The target is 5-hydroxyisourate hydrolase from Alphaproteobacteria.

Target sequence: MVADYRRSALSLEVSMRSYALAGLCAGLSLSATAASAEGISTHVLDLARGVGGRDVPVTLEIKQADGNWRELANAKTDENGRVRSFGDAIQAQAATYKLTFDMSAYGATGATAFFPQIDVVFRVTDPTLHYHVPVVVSPFGYSTYRGN

Starting antibody Fv, with VH and VL each numbered sequentially: VH: QVQLQQSDAELVKPGASVKISCKASGYTFTNLGMHWVKQKPEQGLEWIGYIHPGLNFTKYNEKFKGKATLTADKSSSTAYMQLNSLTSEDSAVYFCKMMHRPYWGQGTTLTVSS VL: DIVMTQSQKFMSTSLGNRVSVTCKASQNIDDDLAWFQQKPGQSPKTLIYSASSRHSGVPDRFTGSGSGTDFTLTINNVQSEDLAEYFCQQEHELLLTFGGGTKLEIK

Predicted starting complex, target first:
Amino acid sequence: MVADYRRSALSLEVSMRSYALAGLCAGLSLSATAASAEGISTHVLDLARGVGGRDVPVTLEIKQADGNWRELANAKTDENGRVRSFGDAIQAQAATYKLTFDMSAYGATGATAFFPQIDVVFRVTDPTLHYHVPVVVSPFGYSTYRGN
Amino acid sequence: QVQLQQSDAELVKPGASVKISCKASGYTFTNLGMHWVKQKPEQGLEWIGYIHPGLNFTKYNEKFKGKATLTADKSSSTAYMQLNSLTSEDSAVYFCKMMHRPYWGQGTTLTVSS
Amino acid sequence: DIVMTQSQKFMSTSLGNRVSVTCKASQNIDDDLAWFQQKPGQSPKTLIYSASSRHSGVPDRFTGSGSGTDFTLTINNVQSEDLAEYFCQQEHELLLTFGGGTKLEIK
Repeated sequence: MVADYRRSALSLEVSMRSYALAGLCAGLSLSATAASAEGISTHVLDLARGVGGRDVPVTLEIKQADGNWRELANAKTDENGRVRSFGDAIQAQAATYKLTFDMSAYGATGATAFFPQIDVVFRVTDPTLHYHVPVVVSPFGYSTYRGN
Repeated sequence: QVQLQQSDAELVKPGASVKISCKASGYTFTNLGMHWVKQKPEQGLEWIGYIHPGLNFTKYNEKFKGKATLTADKSSSTAYMQLNSLTSEDSAVYFCKMMHRPYWGQGTTLTVSS
Repeated sequence: DIVMTQSQKFMSTSLGNRVSVTCKASQNIDDDLAWFQQKPGQSPKTLIYSASSRHSGVPDRFTGSGSGTDFTLTINNVQSEDLAEYFCQQEHELLLTFGGGTKLEIK
């Protein structure tokens, strides 16, 4: 299942640590194994190559009451095109979120990308659920959906 | 409820063409791709290619370029695979399979016989 | 291409026994592995997705395990209706590849 599988209890190691955790490294103990099954994940799927889009920068933002966006996390997609979690301390709360994919930094197509940036805005209403929000990319189109 | 309903078995002569259909229901057809898979007895399964109807994008296994053509009709939520210049090597069961989801069509048996 | 290998082509067992079907990937595929069952003359039926997640309606005697390159489908308390062929399939890449299958026979 390239886009729509649920992770096992081992969910959180890779790209989160390089971006989101700079301020909280020492304080996070994993009393929150269930919390890593709750949160936001994504997947960049490259239709032209038939693989995940690796090393794509992804920014997660939350919409504030004044209508402005506040950055919650930055990550890069892993070798399979995934961001499995944006950080253990980042739990989805009921709000509107935005994922921003920097396709111009995607090594396979970035210099010529027709979509140099893809923004996906979505609503979280039940913050105890996991929200998997992948993007499927082709040279002149993309689609997104709520995965598993 | 997701369903992939394929067209009936075909008996055709060598040199002809055939078009196999896969009608999808229970999800938004344009949001997810569709794989096509060939199965021959004792030779296992081979991936033919996929089509993404919403993005109008196809990708083929090199082995099947020129043999198979994948299309889709968004208004009827139906994917199609056309097989050309049929030979006995094309006799097989052909499946559609939903991309990213664990759903298979029931299969369409193609028999190419002179 | 990611090569999927099922080294046992045939397995025989008795009703009520436990059997394990193995699958090896030629490279790390994380947990992007599905198992499906195919009875003679029938279409594939997915049992397990994401290496260990049971698909809706699949009895709990079917379990999947493993990650990386080595995967196992375990069938506990084998029933007569489990007479079938079992395939692994990787979904790590969009280009699908399949194991060669393992036929389960019941003595």

None of these antibodies has been made or assayed; all structures and effects on binding are predictions.

The first candidate is VH Leu55Trp/VL Tyr49Asn. Leu55, in CDR-H2, rests on the target's Val136, Gly141 and Tyr142, and the framework residue Tyr49 on its Met1. Predicted affinity is far lower, and the starting design remains the template. No reliable binding mode emerges, so crowding by tryptophan and loss of the tyrosine ring are only possible causes.

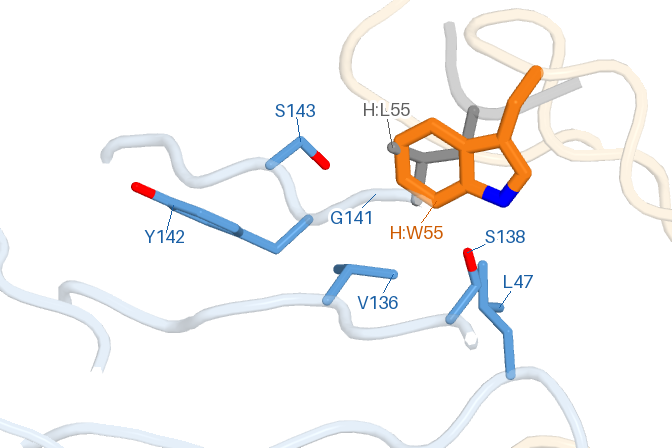
VH Leu55Trp near target Val136, Gly141 and Tyr142, with the old side chain gray, the new one orange and target residues blue. These views use one predicted model apiece and draw its polar contacts as dashes; the text follows the consensus of the predictions, so the two can differ.

VH Asn31Ile replaces a CDR-H1 residue that only grazes target Ser143 and Tyr145. Predicted affinity is higher, and this becomes the template. Ile31 hydrogen-bonds to Ser143 through its backbone and lies against Tyr145, while VH Leu55 also reaches Ser143. A nonpolar side chain beside the tyrosine ring may help settle the loop.

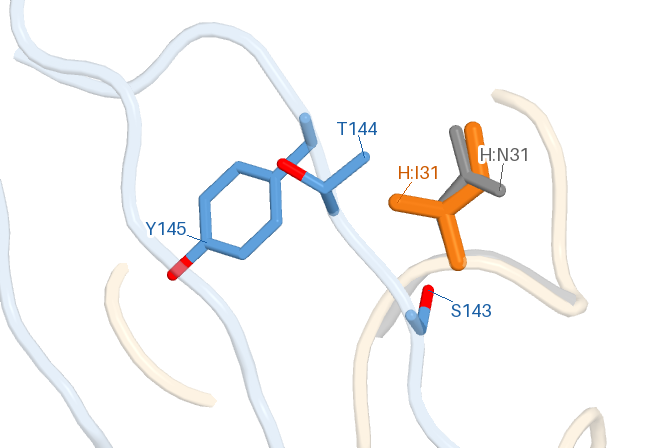
VH Asn31Ile with target Ser143, Thr144 and Tyr145.

VH Leu55Thr alters a leucine now touching target Leu47, Val136 and Gly141 through Ser143. The result is a much lower predicted affinity, and the template stands. The complex cannot be modelled with confidence, but threonine is probably too short and polar to cover this largely nonpolar patch.

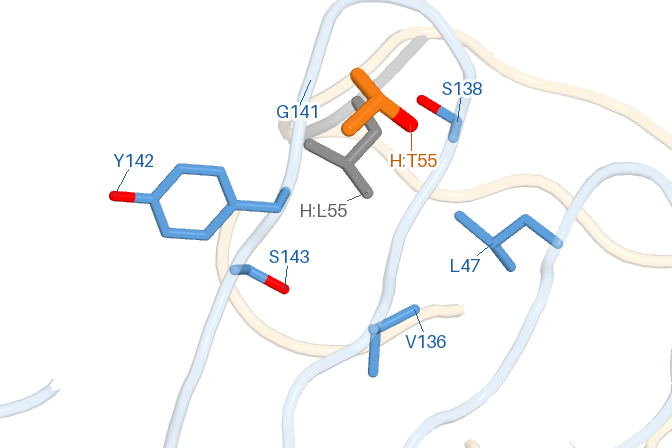
VH Leu55Thr among target Leu47, Val136, Gly141, Tyr142 and Ser143.

VH Met99Gln/VL His92Leu changes both CDR3 loops. Met99 brushes target Leu47, and His92 contacts and hydrogen-bonds to target Asn80. With higher predicted affinity, the pair enters the template. The antibody repositions: Gln99 lightly touches Leu45 and Val136, and Leu92 stays against Asn80 without the bond. VH Tyr50 also loses its bond to the Leu47 backbone, and VH Leu55 leaves Leu47 and Ser143. These contacts do not explain the gain, and neither mutation can be credited alone.

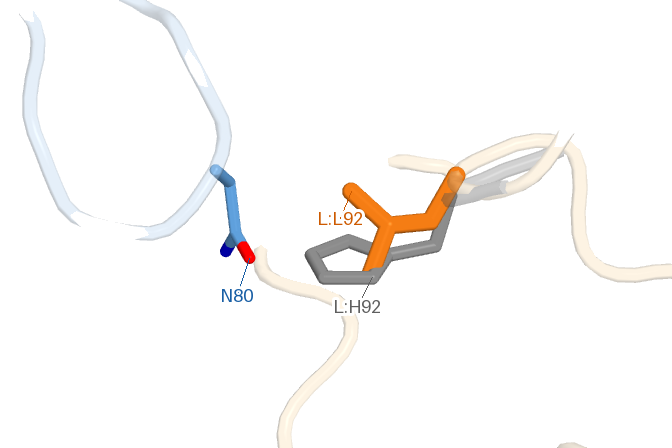
VL His92Leu beside target Asn80, with the earlier antibody superimposed on the new pose.

In VH Phe57Met/VL Leu94Ala, both original residues lie against target Leu47. Phe57 also covers Ala48, while Leu94 contacts Gly50 and forms a main-chain hydrogen bond with it. Predicted affinity is far lower, so neither is kept. In a shifted pose, Met57 retains its neighbors and adds Ser138 and Pro139. Ala94 keeps the Gly50 bond but no longer reaches Leu47, and VH His100 loses a bond to target Tyr145. Weaker enclosure of Leu47 is a plausible cause.

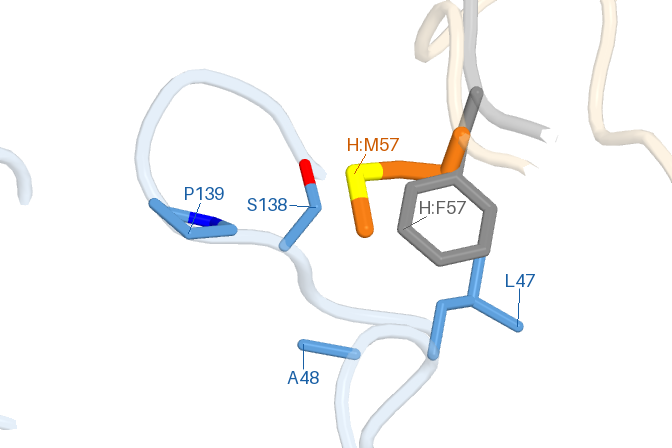
VH Phe57Met with target Leu47, Ala48, Ser138 and Pro139.

Next comes VH Arg101Gly/VL Glu93Thr/VL Leu95Met. Arg101 hydrogen-bonds to the backbone of target Arg146, Glu93 leans on target Val51, and Leu95 has no stable contact. Predicted affinity is higher, and all three are carried forward. Gly101 and Met95 make no lasting contact, and Thr93 just skims Gly50 and Val51. VH His100, however, trades its Tyr145 hydrogen bond for one to Asn148 and settles against Gly147 and Asn148. Glycine may let CDR-H3 fit the target's C-terminus better, though its effect is not isolated.

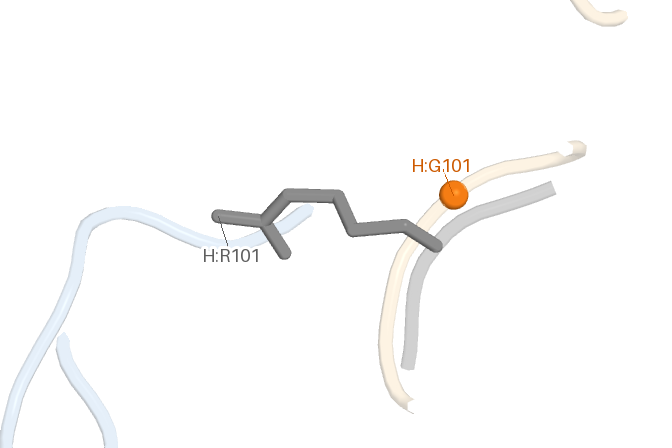
VH Arg101Gly, with the earlier antibody superimposed on the new pose and no target residue near enough to show.

VL Leu94Tyr revisits the leucine that contacts target Leu47 and shares a main-chain bond with Gly50. Here predicted affinity is much lower, leaving the template as it is. Tyr94 touches Leu45, Leu47 and Gly50 and bonds to the Leu47 backbone, but the pose moves. The Gly50 bond disappears, as does the one from VH Lys59 to the target's Ala48 backbone. The ring seems to fit only by displacing the antibody along this loop.

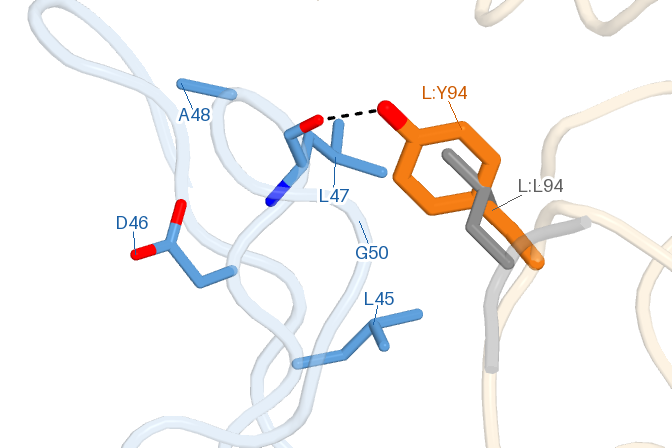
VL Leu94Tyr against target Leu45, Leu47 and Gly50.

VH His52Asp/His100Phe replaces two histidines. His52 sits on target Leu47; His100 lies along Tyr145, Gly147 and Asn148 and hydrogen-bonds to the last. The candidate is set aside with far lower predicted affinity. Asp52 hardly reaches Leu47, and Phe100 keeps only Tyr145. As the pose shifts, VH Ile31 loses its Ser143 bond and VH Leu32 leaves Tyr145. A charge beside nonpolar Leu47 is probably unfavorable, but the phenylalanine may share the blame.

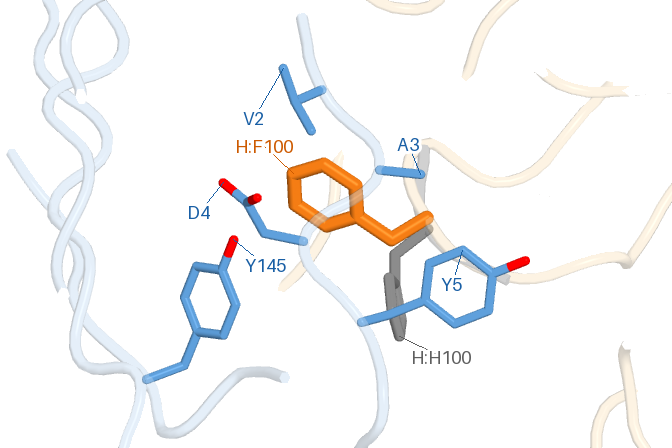
VH His100Phe near target Tyr145 and Val2 through Tyr5, with the earlier antibody superimposed on the new pose.

VH Ile31Phe/VL Asp32Ala involves Ile31, whose backbone bonds to target Ser143, and Asp32, which forms a salt bridge with target Arg82. Predicted affinity is again far lower, and the template is retained. Phe31 preserves the backbone bond, whereas Ala32 scarcely touches Arg82, which pairs with VL Asp31 in a shifted pose. That substitute may not make up for losing a polar partner at VL 32, although phenylalanine's bulk could also matter.

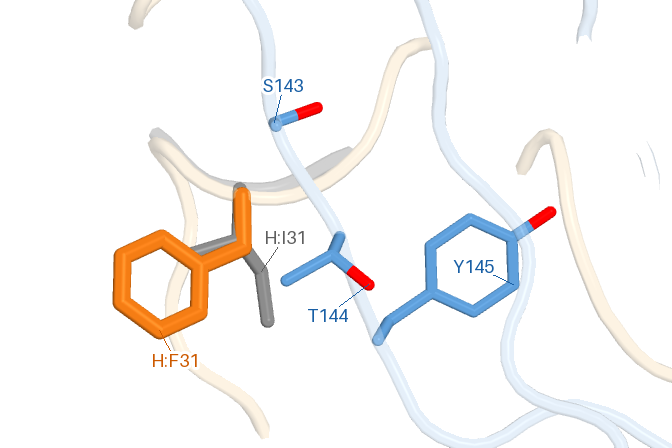
VH Ile31Phe beside target Ser143 and Tyr145.

VL Ser53Asn/Ser56Ala falls in CDR-L2, where Ser53 grazes target Arg6 and Ser56 has no regular partner. Predicted affinity is about the same, and the serines stay. Although the pose moves, neither new residue holds a contact, suggesting that these positions contribute little.

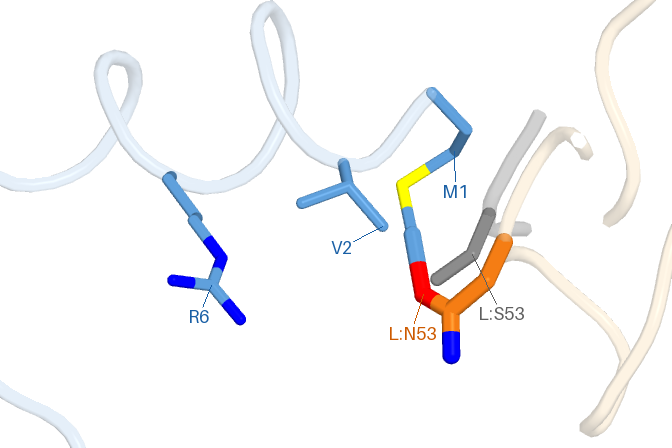
VL Ser53Asn near target Met1, Val2 and Arg6.

VL Leu94Trp puts a larger ring in place of the leucine at target Leu47 and Gly50. Its predicted affinity is far lower than that of the template, which stays. Trp94 touches both residues and bonds to the backbone of target Asp46, but the pose shifts and the main-chain bond to Gly50 is lost. As with tyrosine, bulk appears to cost that pairing.

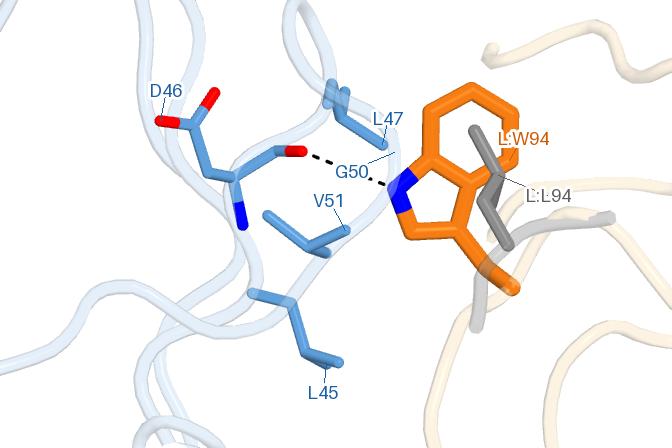
VL Leu94Trp with target Asp46, Leu47 and Gly50.

VH His100Met tests, on its own, the histidine that contacts target Tyr145 and Gly147 and bonds to Asn148. Predicted affinity is essentially unchanged, so histidine remains. In an adjusted pose, Met100 keeps Tyr145 and Gly147 but loses Asn148, while VH Gln99 gains a bond to Tyr145. The Asn148 bond therefore looks replaceable.

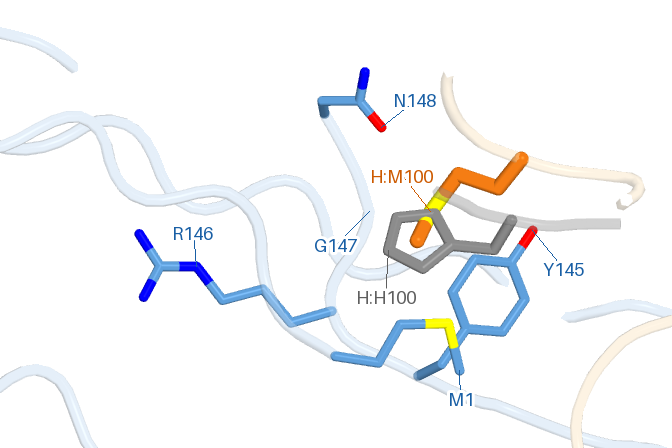
VH His100Met along target Tyr145 through Asn148.

VH Thr30Asn/VL Asp32Asn/VL Leu92Trp alters a light touch on target Ser143, the salt bridge to Arg82 and a contact with Asn80, respectively. There is no clear change in predicted affinity, and none is adopted. Asn30 still only brushes Ser143. Asn32 hydrogen-bonds to Asn80 and Arg82, Trp92 covers Glu79 and Asn80, and VL Asp30 loses its Asn80 bond. A neutral polar group may suffice at VL 32, unless the tryptophan offsets a loss.

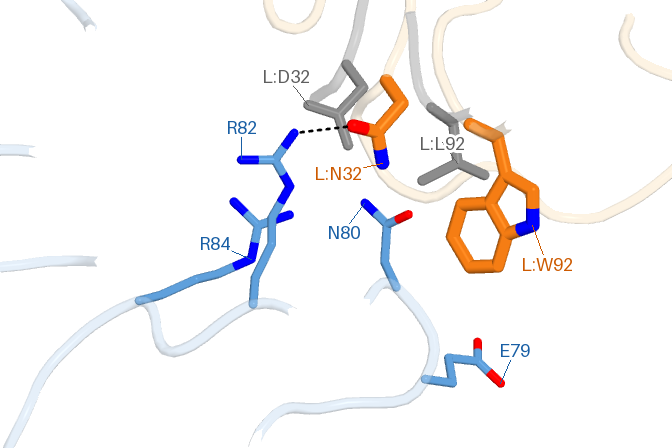
VL Asp32Asn/Leu92Trp with target Glu79, Asn80, Arg82 and Arg84.

VH Ile31Asp/Lys59Met changes two residues that hydrogen-bond to the target: Ile31 through its backbone to Ser143, and Lys59 to the backbone of Ala48. Predicted affinity is lower, and the template holds. Asp31 keeps its bond and VH His52 gains one to Ser143 as the pose shifts, but Met59 merely skims Leu47 through Gly50. Losing lysine's hydrogen-bond donor may be responsible, as may the new charge at VH 31.

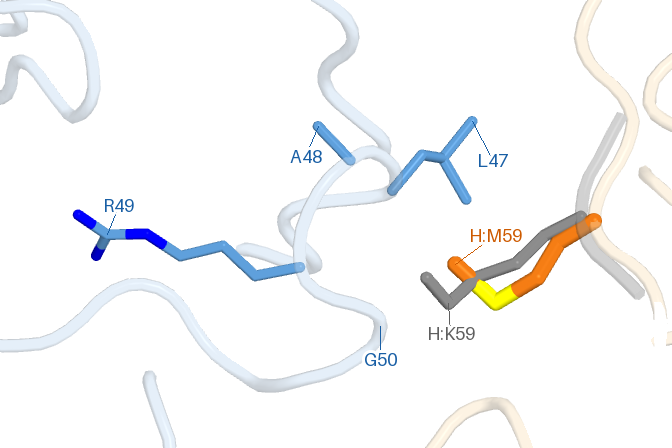
VH Lys59Met beside target Leu47, Ala48, Arg49 and Gly50.

In VL Asp31Tyr/Ser52Gln, the aspartate has a salt bridge to target Arg84, and the serine has no steady contact. The pair leaves predicted affinity about level and is not kept. Tyr31 only grazes Arg84, and Gln52 finds no partner. The bridge may be expendable because VL Asp30 also pairs with Arg84 in the template.

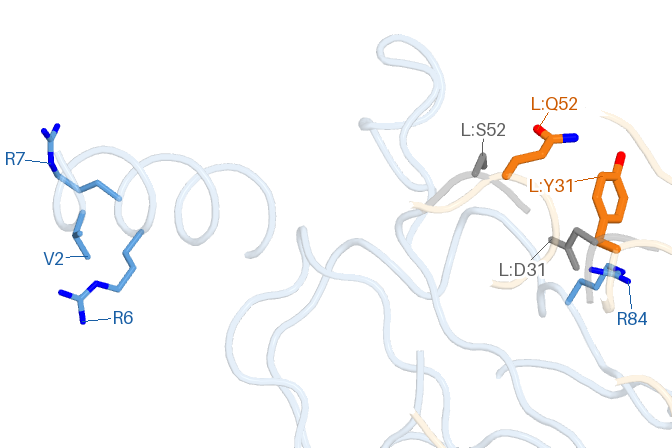
VL Asp31Tyr/Ser52Gln near target Arg6, Arg7 and Arg84.

VL Asp31Trp/Ser50Trp replaces the same aspartate and a serine in faint contact with target Arg6. Predicted affinity comes out lower, so the template is unchanged. Trp31 lies on Arg84 and Trp50 on the target's His132 and Asn148, but the pose moves and VH His52 leaves Leu47. Since tyrosine is tolerated at VL 31, added bulk is a likelier cause than the missing charge.

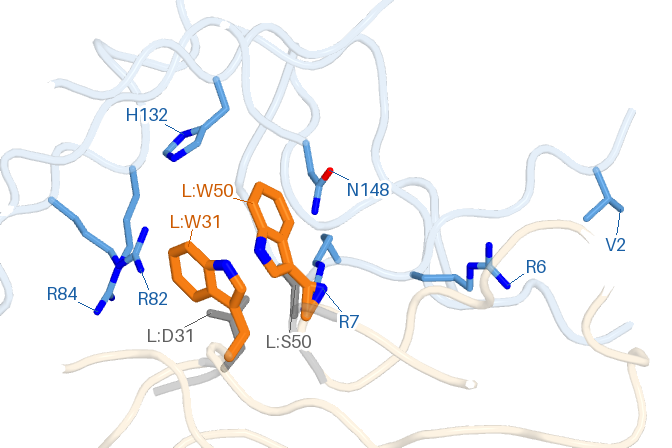
VL Asp31Trp/Ser50Trp with target Arg6, Arg84, His132 and Asn148.

The best design carries VH Asn31Ile/Met99Gln/Arg101Gly and VL His92Leu/Glu93Thr/Leu95Met. Its predicted affinity is far higher than the starting design's, and its interface is modelled with confidence.

Final sequences: VH: QVQLQQSDAELVKPGASVKISCKASGYTFTILGMHWVKQKPEQGLEWIGYIHPGLNFTKYNEKFKGKATLTADKSSSTAYMQLNSLTSEDSAVYFCKMQHGPYWGQGTTLTVSS VL: DIVMTQSQKFMSTSLGNRVSVTCKASQNIDDDLAWFQQKPGQSPKTLIYSASSRHSGVPDRFTGSGSGTDFTLTINNVQSEDLAEYFCQQELTLMLTFGGGTKLEIK

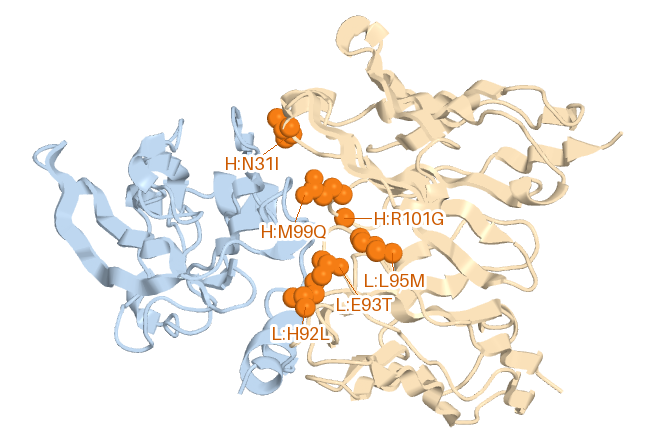
The whole final complex, with the target pale blue, the antibody pale orange and the side chains that differ from the start as orange spheres.

The predictions favor enclosing target Leu47 with aromatic and nonpolar side chains: VH Tyr50, His52 and Phe57, and VL Leu94. Leucine suits VL 94, apparently because it reaches Leu47 while preserving the main-chain bond to Gly50, and it also suits VH 55, over target Gly141 and Tyr142. VH Lys59 supplies a donor to the Ala48 backbone.

Along the target's C-terminal stretch, the favored arrangement is VH Ile31 at Ser143, VH Leu32 on Tyr145, and histidine or methionine at VH 100, next to Gly101. Target Asn80, Arg82 and Arg84 are best met by acidic or hydrogen-bonding residues in CDR-L1, with VL Leu92 alongside; VL Asp31 appears replaceable.

The clearest things to avoid are large rings at VL 94 and a short polar residue at VH 55. On weaker evidence from combined mutations, the predictions also disfavor a charge at VH 52, alanine at VL 32 or 94, and bulky additions that gain peripheral contacts while loosening the hold on target Leu47.